The target is the UPF0102 protein DCX13_03545 from Rhodobacterales.

Target sequence: MALCEGKGGARVRAERQHRGRAAMLAGKAAEETVERAYRRGGATLRARRWRGESGEIDLVMQGGDGLYFVEVKAAANFERAAASLMPSQMRRIVLAAQEYVGGEPDGALTPMRFDLAMVNGRGEMQVLENAFGEF

Starting minibinder sequence: MTPTEKYREKAKKLFEKFKKKHPDEFTDEEYEEIYLSGAVFYAWLYDKFGPDAAIKYVLKHAKRR

Backbone model:
């Protein structure tokens, strides 16, 4: 997506590249925060940024009752983080999870949970378990 | 009632009211897809940030809108 140039094209492009890299690094930091929280709750990591044909899953965690497919949203506050979750993402994550469990011993019968993990600008986390996917 | 069941119940009522107010906004299939794929999330938005925020979210992020 092209941005409207400000004072100079080279400076605007450099700022876009820096902003994009900073957003990627902030997203990684949020994912690490969420992963640690799930580990403290007893879950173990199965995959980070797992890519299926239908979409990408930020975290796949093994819980005692099944697999947790976690979408991580970071923003200045929890409302903005929540609002950034697109309905199309919910669908893509569910489809990607179905691809993922194809490699599990129980296949499509693998218990699955779809969580939304939100991280605010202070590094605080809020989790909505079973946020989507009909559970 | 578990928290998840509580949110699902609220979401059902929210989407019934929304569908009644906006009958031509989505097809029946689209309403069902929205409800089934994110009911807990939508009800949580309503409970946490109020009805205006939840309705605005649904209208803004609707598949065809």
């Amino acid at each position: 997506m092209a941005l409207c140039e400000g004072k100079g094209g080279a400076r605007v492009r450099a700022e876009r590249q820096h902003r994009g890299r900073a957003a990627m690094l902030a997203g990684k930091a949020a994912e690490e925060t969420v992963e640690r929280a799930y580990r403290r709750g007893g879950a173990t990591l199965r995959a980070r940024r797992w890519r299926g044909e239908s979409g990408e899953i930020d975290l796949v965690m093994q819980g005692g009752d099944g697999l947790y497919f976690v979408e991580v949203k970071a923003a200045a506050n929890f409302e903005r983080a929540a609002a950034s979750l697109m309905p199309s993402q919910m669908r893509r994550i569910v489809l990607a999870a179905q691809e993922y469990v194809g490699g599990e011993p129980d296949g499509a019968l693998t218990p699955m949970r779809f969580d939304l993990a939100m991280v605010n600008g202070r590094g605080e986390m809020q989790v909505l378990e079973n946020a989507f996917g009909e559970f | 009632m578990t928290p998840t069941e509580k949110y699902r119940e609220k979401a059902k009522k929210l989407f019934e009211k929304f569908k009644k107010k906006h009958p031509d906004e989505f097809t029946d299939e689209e309403y069902e897809e929205i409800y089934l794929s994110g009911a807990v999330f939508y009800a949580w938005l309503y409970d946490k940030f109020g009805p205006d925020a939840a309705i605005k979210y649904v209208l803004k992020h609707a598949k065809r809108r």

Every structure and binding outcome here comes from prediction, and none from measurement.

The first variant, with Phe41Met and Phe49Trp in the binder's second helix, is predicted to disfavor binding. In the starting design, our first parent, Phe41 nestles among the target's Ala82, Leu85, Met90, Leu116 and Leu128 and forms a main-chain hydrogen bond with Ala131, while Phe49 rests against the target's Glu79. Flexible methionine and bulky tryptophan may fit less well, but the variant cannot be placed reliably on the target, so neither can be singled out.

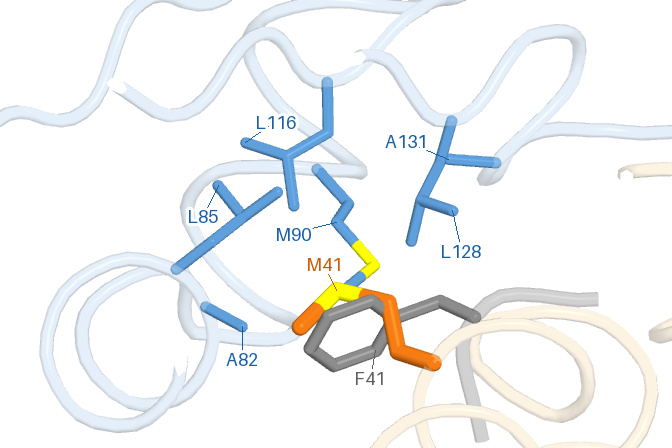
Phe41Met among target Ala82, Leu85, Met90, Leu116, Leu128 and Ala131, with the old side chain gray, the new one orange and target residues blue. These views use one predicted model apiece and draw its polar contacts as dashes; the text follows the consensus of the predictions, so the two can differ.

Owing to Arg8Lys, Glu33Gln and Phe41Gln, the modelled complex weakens. The parent's Arg8, in the first helix, lies against target Phe135, and its Glu33, in the second, forms a salt bridge with target Arg91. Uncharged glutamine cannot preserve that pairing, and the other changes shorten a basic side chain and put an amide in a largely nonpolar site. With the binding geometry uncertain, their separate effects are unknown.

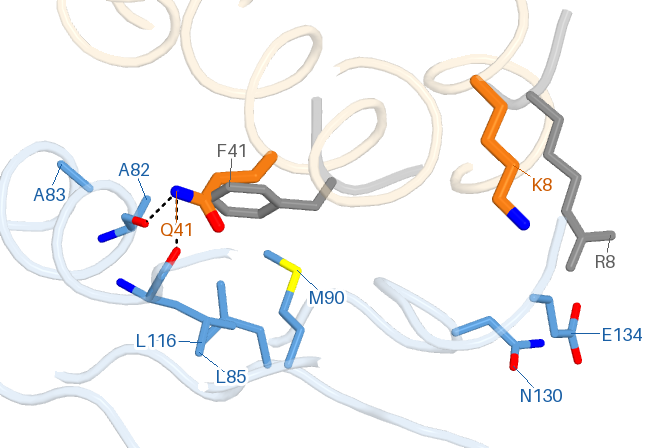
Phe41Gln and Arg8Lys with target Ala82, Leu85, Met90, Leu116, Asn130 and Glu134.

The effect of Leu36Phe and Phe41Leu on predicted binding is roughly neutral. Position 36, in the second helix, only grazes the target before and after. Leu41 keeps target Ala82 and Leu116 but loses the ring's other contacts. Elsewhere, binder Ser37 and Val40 let go of target Gly133 and Asn130, while binder Thr4 gains a hydrogen bond to the backbone of Glu129, Leu45 reaches Glu79 and Phe49 reaches Phe78. Gains and losses appear to cancel, and the parent stays.

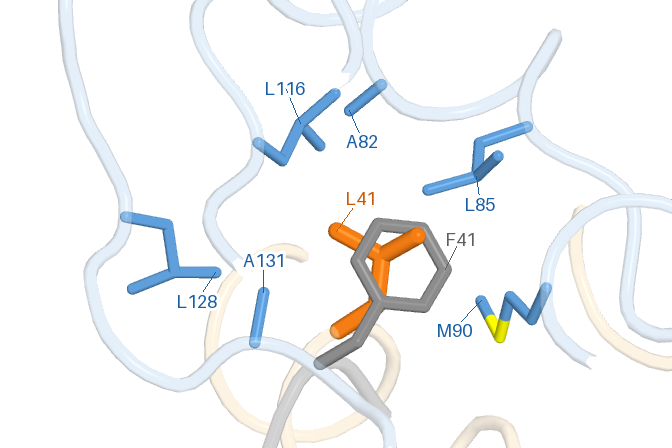
Phe41Leu with target Ala82, Leu85, Met90, Leu116, Leu128 and Ala131.

Introducing Leu36His, Gly38Leu and Trp44Leu into the second helix is expected to disfavor binding. The parent's Leu36 and Gly38 only brush the target, but Trp44 covers target Ala82, Met118 and Leu128. Leucine offers less surface than tryptophan, and replacing glycine adds bulk close to the target. Either could explain why no dependable arrangement emerges.

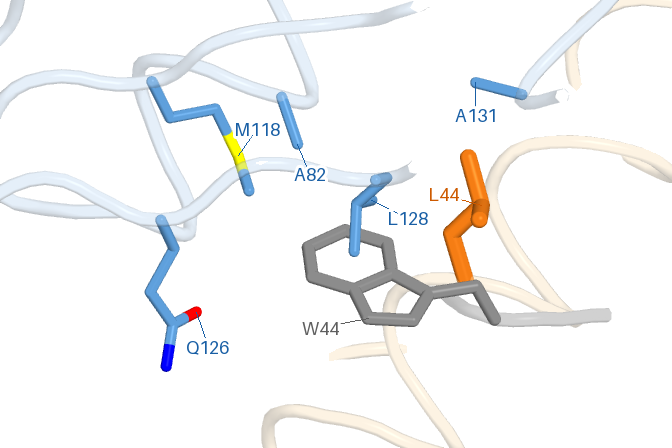
Trp44Leu with target Ala82, Met118, Gln126, Leu128 and Ala131.

With Thr4Asn, Val40Thr and Phe49Glu, the predicted complex weakens and its geometry becomes unclear. In the parent, Thr4 of the first helix skims target Asn130, and Val40 of the second sits against Asn130 and Ala131. Threonine makes position 40 more polar, while Glu49 trades a ring for a negative charge beside target Glu79. Repulsion there is plausible, though it is not tested alone.

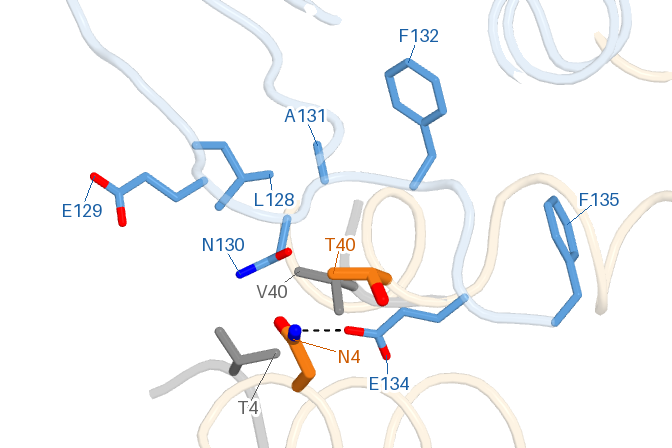
Val40Thr and Thr4Asn near target residues including Leu128, Glu129, Asn130 and Ala131.

The effect of Arg8Ile and Val40Leu on computed binding is detrimental. Isoleucine lacks the reach and charge of the arginine that meets target Phe135, and leucine may crowd the spot that valine fills beside target Asn130 and Ala131. The model does not settle on a binding mode that could distinguish these explanations.

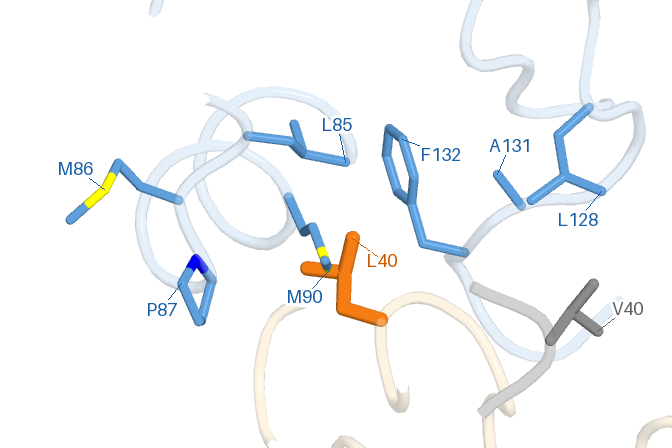
Val40Leu, laid onto the parent's pose, near target residues including Leu128, Ala131 and Phe132.

Combining Phe41Gln with His61Tyr and Arg64Glu, both in the third helix, favors predicted binding. Gln41 retains target Leu116 and hydrogen-bonds to the backbone of Ala82 and Leu85, so a site that looks nonpolar also offers polar partners. Tyr61 keeps target Pro87 but gives up histidine's contact with Met86 and its bond to the Ala83 backbone. Glu64 meets target Met86, where arginine had no lasting contact.

Elsewhere, binder Thr4 and Arg8 bond to the backbone of target Glu129 and Asn130, and binder Leu45 reaches Glu79, while Ser37 and Val40 release target Gly133 and Asn130. Phe41Gln also appeared in a weaker variant, so its companions evidently matter and the credit belongs to the set. This variant becomes the parent.

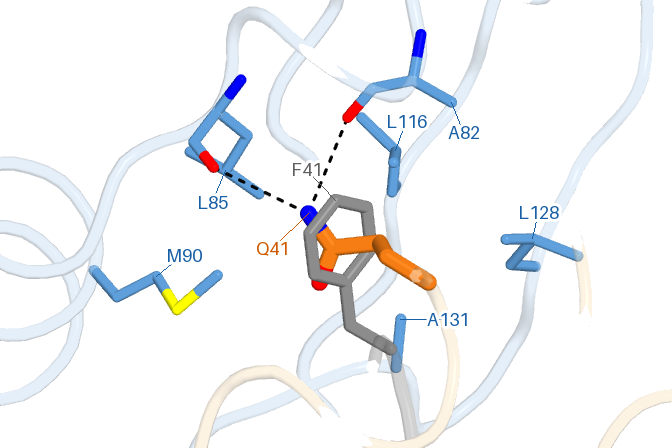
Phe41Gln with target Ala82, Leu85, Met90, Leu116, Leu128 and Ala131.

After Lys60Arg in the third helix, the modelled complex holds about as before. Both side chains hydrogen-bond to the backbone of target Ala83 and lie along Met86. Each is a long chain with a positive, hydrogen-donating tip, which probably makes them interchangeable here. The parent keeps lysine.

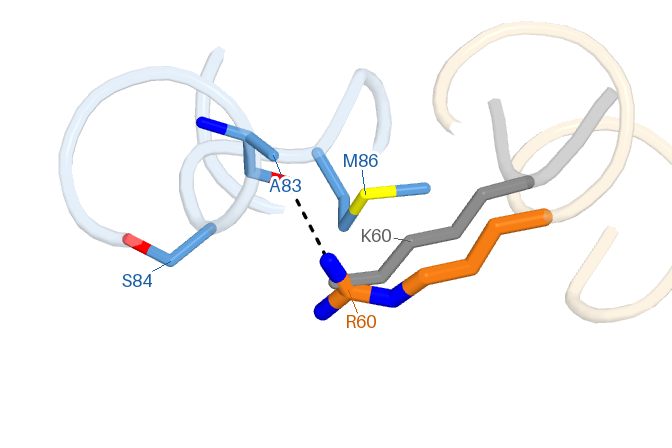
Lys60Arg with target Ala83, Ser84 and Met86.

The effect of Phe49Arg on predicted binding is strongly detrimental. The parent's Phe49 now leans on both Phe78 and Glu79 of the target. Arginine might seem a natural partner for that glutamate, yet no trustworthy complex forms. The ring's nonpolar surface seems to matter more than the chance of a salt bridge.

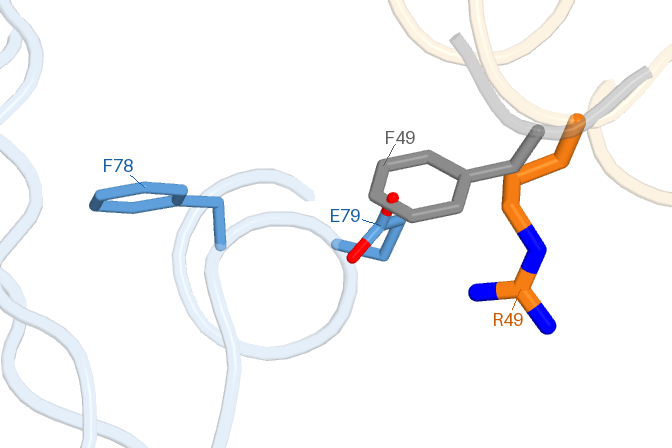
Phe49Arg with target Phe78 and Glu79.

Placing Trp44Val and Lys60Ser in the binding region strongly disfavors computed binding and leaves the docking uncertain. Valine is probably too small to span target Phe78, Ala82, Met118 and Leu128 as tryptophan does in this parent. Serine is likewise much shorter than the lysine that reaches target Ala83 and Met86. Both losses may contribute.

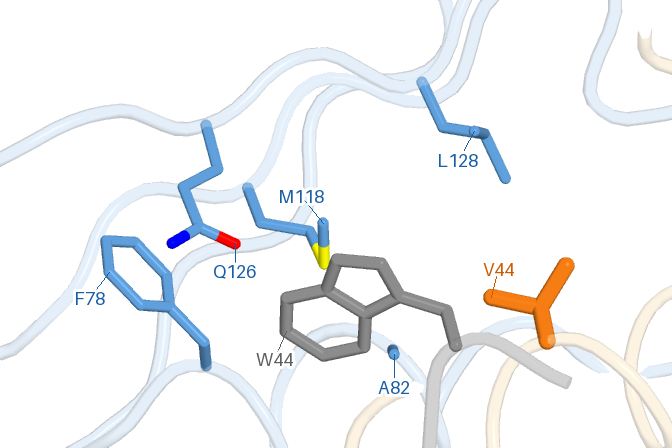
Trp44Val with target Phe78, Ala82, Met118, Gln126 and Leu128.

Owing to Phe49His, the predicted complex weakens. Histidine still presents a flat ring, but it is smaller and more polar than the phenylalanine resting on target Phe78 and Glu79, and the binder's placement becomes doubtful. Aromatic character alone appears insufficient here.

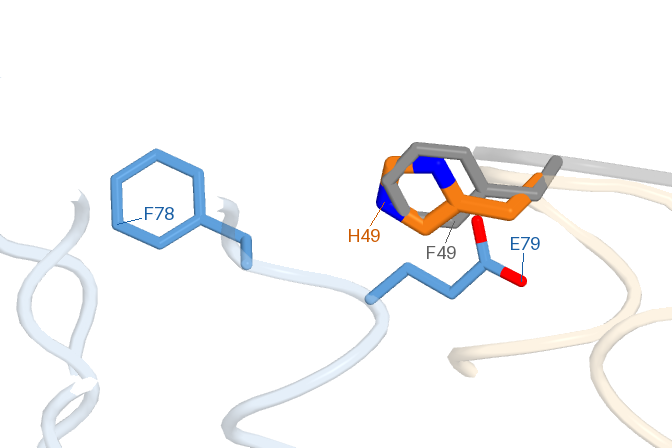
Phe49His with target Phe78 and Glu79.

The effect of Ala53His on modelled binding is detrimental. Ala53, in the binder's third helix, sets its methyl group against target Glu79. Such a close approach may leave no room for a ring, although the variant yields no structure reliable enough to confirm a clash.

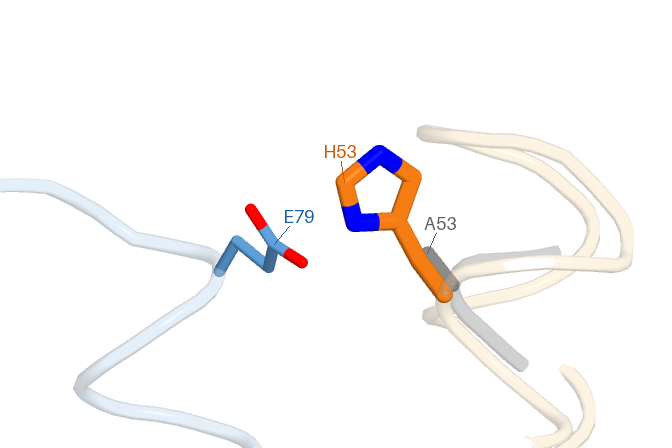
Ala53His with target Glu79.

Making Leu45Val, Phe49Leu and Lys60Ile together is predicted to disfavor binding. The parent's Leu45, in the second helix, touches target Glu79 and Ala82, beside the patch covered by Phe49. Both replacements there are smaller, and isoleucine cannot donate lysine's side-chain hydrogen bond to target Ala83. The binding mode is unresolved, but hydrophobicity seems a poor substitute for shape and reach.

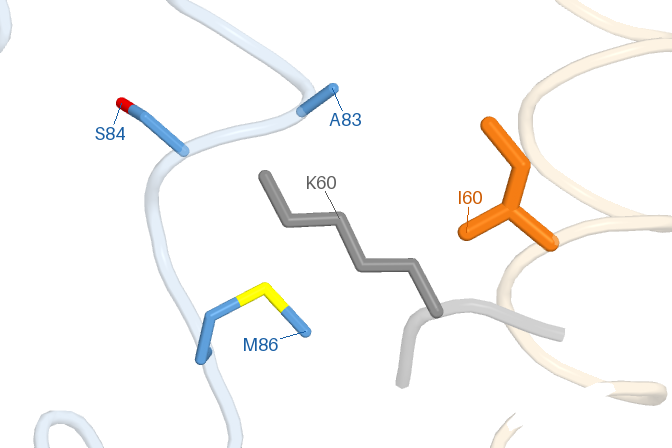
Lys60Ile, laid onto the parent's pose, with target Ala83, Ser84 and Met86.

Owing to Arg65Leu at the binder's C-terminal tip, the computed complex strengthens. Arginine only grazes target Arg91, a like charge, whereas leucine settles against target Pro87. Binder Glu64 also reaches Pro87 and Ser37 meets target Phe135, though Lys60 loses its bond to Ala83. Exchanging possible repulsion for a nonpolar contact could explain the gain, and Leu65 is carried forward.

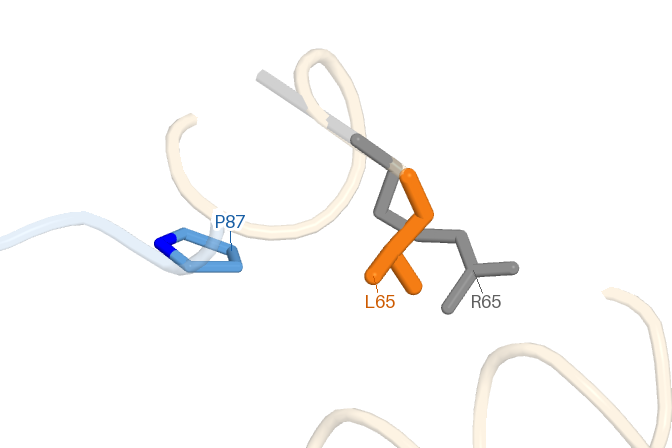
Arg65Leu with target Pro87.

The effect of Trp44Thr and Leu65Ile on predicted binding is strongly detrimental, with no well-defined complex. Isoleucine alters the branching of the side chain at target Pro87, a modest change. Small, polar threonine replaces the broad ring over target Phe78, Ala82, Met118 and Leu128. That is the likelier cause, since every variant that shrinks Trp44 has fared worse, though always with other changes present.

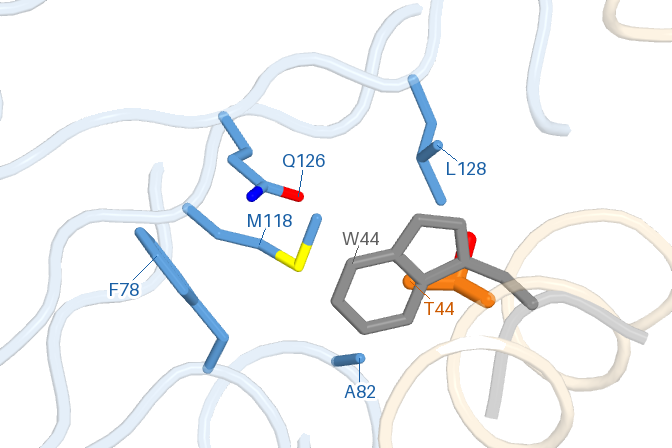
Trp44Thr, laid onto the parent's pose, with target Phe78, Ala82, Met118, Gln126 and Leu128.

Thr4Ser, in the binder's first helix, is expected to favor binding. Serine preserves threonine's hydrogen bond to the backbone of target Glu129 and adds contact with Asn130, while binder Leu45 loses a contact with target Ala83. Dropping the methyl group may let the helix sit closer, though these small shifts explain little. Ser4 joins the parent.

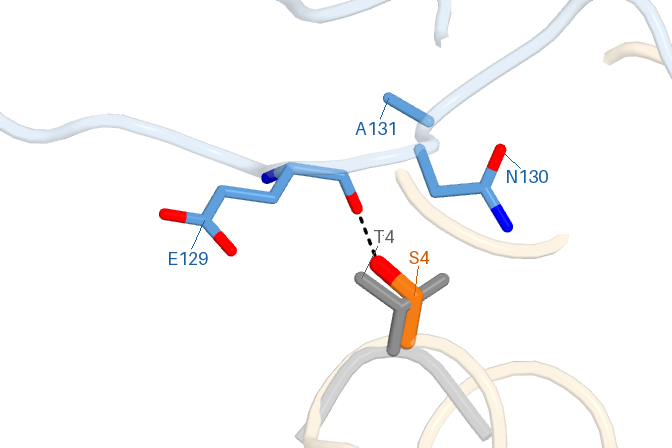
Thr4Ser with target Glu129, Asn130 and Ala131.

With Arg8Ile alone, the modelled complex weakens sharply. In this parent, Arg8 hydrogen-bonds to the backbone of target Asn130 and lies against Glu134, forming a salt bridge with it. Isoleucine keeps no lasting contact at all. This isolated change suggests that arginine's length and charged tip anchor the first helix to this target loop.

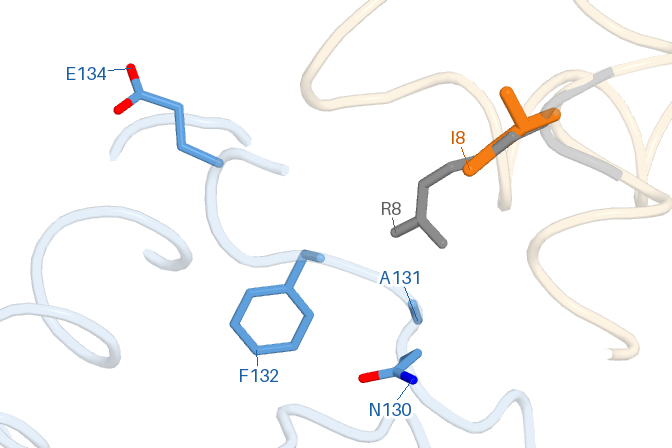
Arg8Ile with target Asn130, Ala131, Phe132 and Glu134.

The effect of Phe15Leu and Tyr61Ile on predicted binding is strongly favorable. Position 15, in the first helix, makes no sustained target contact with either residue. Tyr61 touches target Met86, Pro87 and Met90, whereas Ile61 keeps only Pro87. Binder Ser37 now meets Pro87 as Glu64 and Leu65 leave it, Glu64 bonds to the backbone of target Ser88, and Ser4 loses its bond to Glu129. Smaller side chains may let the helices settle differently, but the contacts do not explain so large a gain or say which change supplies it. Both are kept.

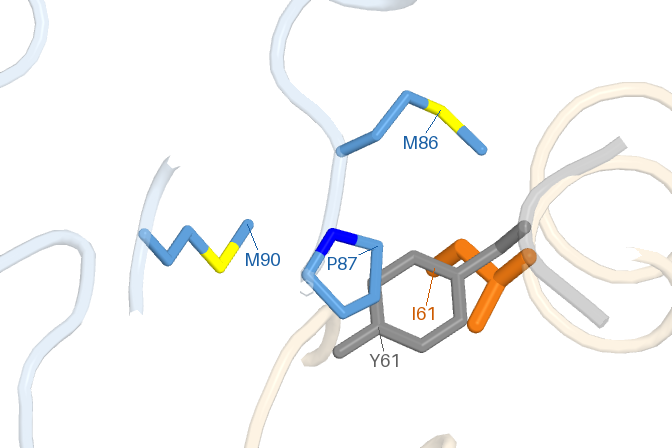
Tyr61Ile with target Met86, Pro87 and Met90.

This variant is the best overall, with a confidently modelled interface and far better predicted binding than the starting design. Relative to the start, it carries Thr4Ser, Phe15Leu, Phe41Gln, His61Ile, Arg64Glu and Arg65Leu.

Final sequence: MTPSEKYREKAKKLLEKFKKKHPDEFTDEEYEEIYLSGAVQYAWLYDKFGPDAAIKYVLKIAKEL

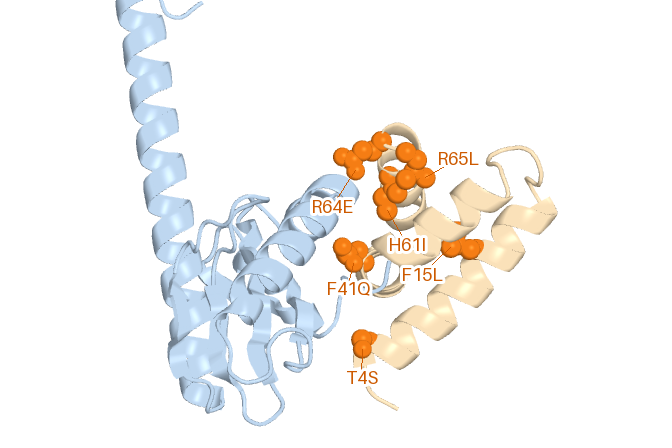
The whole final complex, with the target pale blue, the binder pale orange and side chains that differ from the start as orange spheres.

The predictions favor a second helix with closely fitted nonpolar side chains: Trp44 over target Ala82, Met118 and Leu128, Phe49 against Phe78 and Glu79, Leu45 against Glu79 and Ala82, and Val40 against Leu128 and Ala131. Position 41 need not be aromatic, since leucine and glutamine are each tolerated in some combinations, and the final Gln41 rests on target Leu116.

Around this core, the models favor a small hydroxyl-bearing residue at binder position 4 beside target Asn130, and arginine at 8 for the Asn130 backbone and Glu134. Binder Glu33 retains its salt bridge with target Arg91. On the third helix, the favored design has a small Ala53 by target Glu79, Tyr57 bonding to the Leu85 backbone, lysine at 60 (arginine also served) for the Ala83 backbone, a compact Ile61 against Pro87, and Glu64 bonding to Ser88. Leucine is preferred to arginine at the tip, although its Pro87 contact does not persist.

The predictions argue most directly against stripping the long, charged side chain from position 8, putting a polar or charged residue at 49, and adding bulk at 53. Shrinking Trp44, replacing Val40 and shortening Lys60 also look unfavorable, though that evidence comes only from combined changes.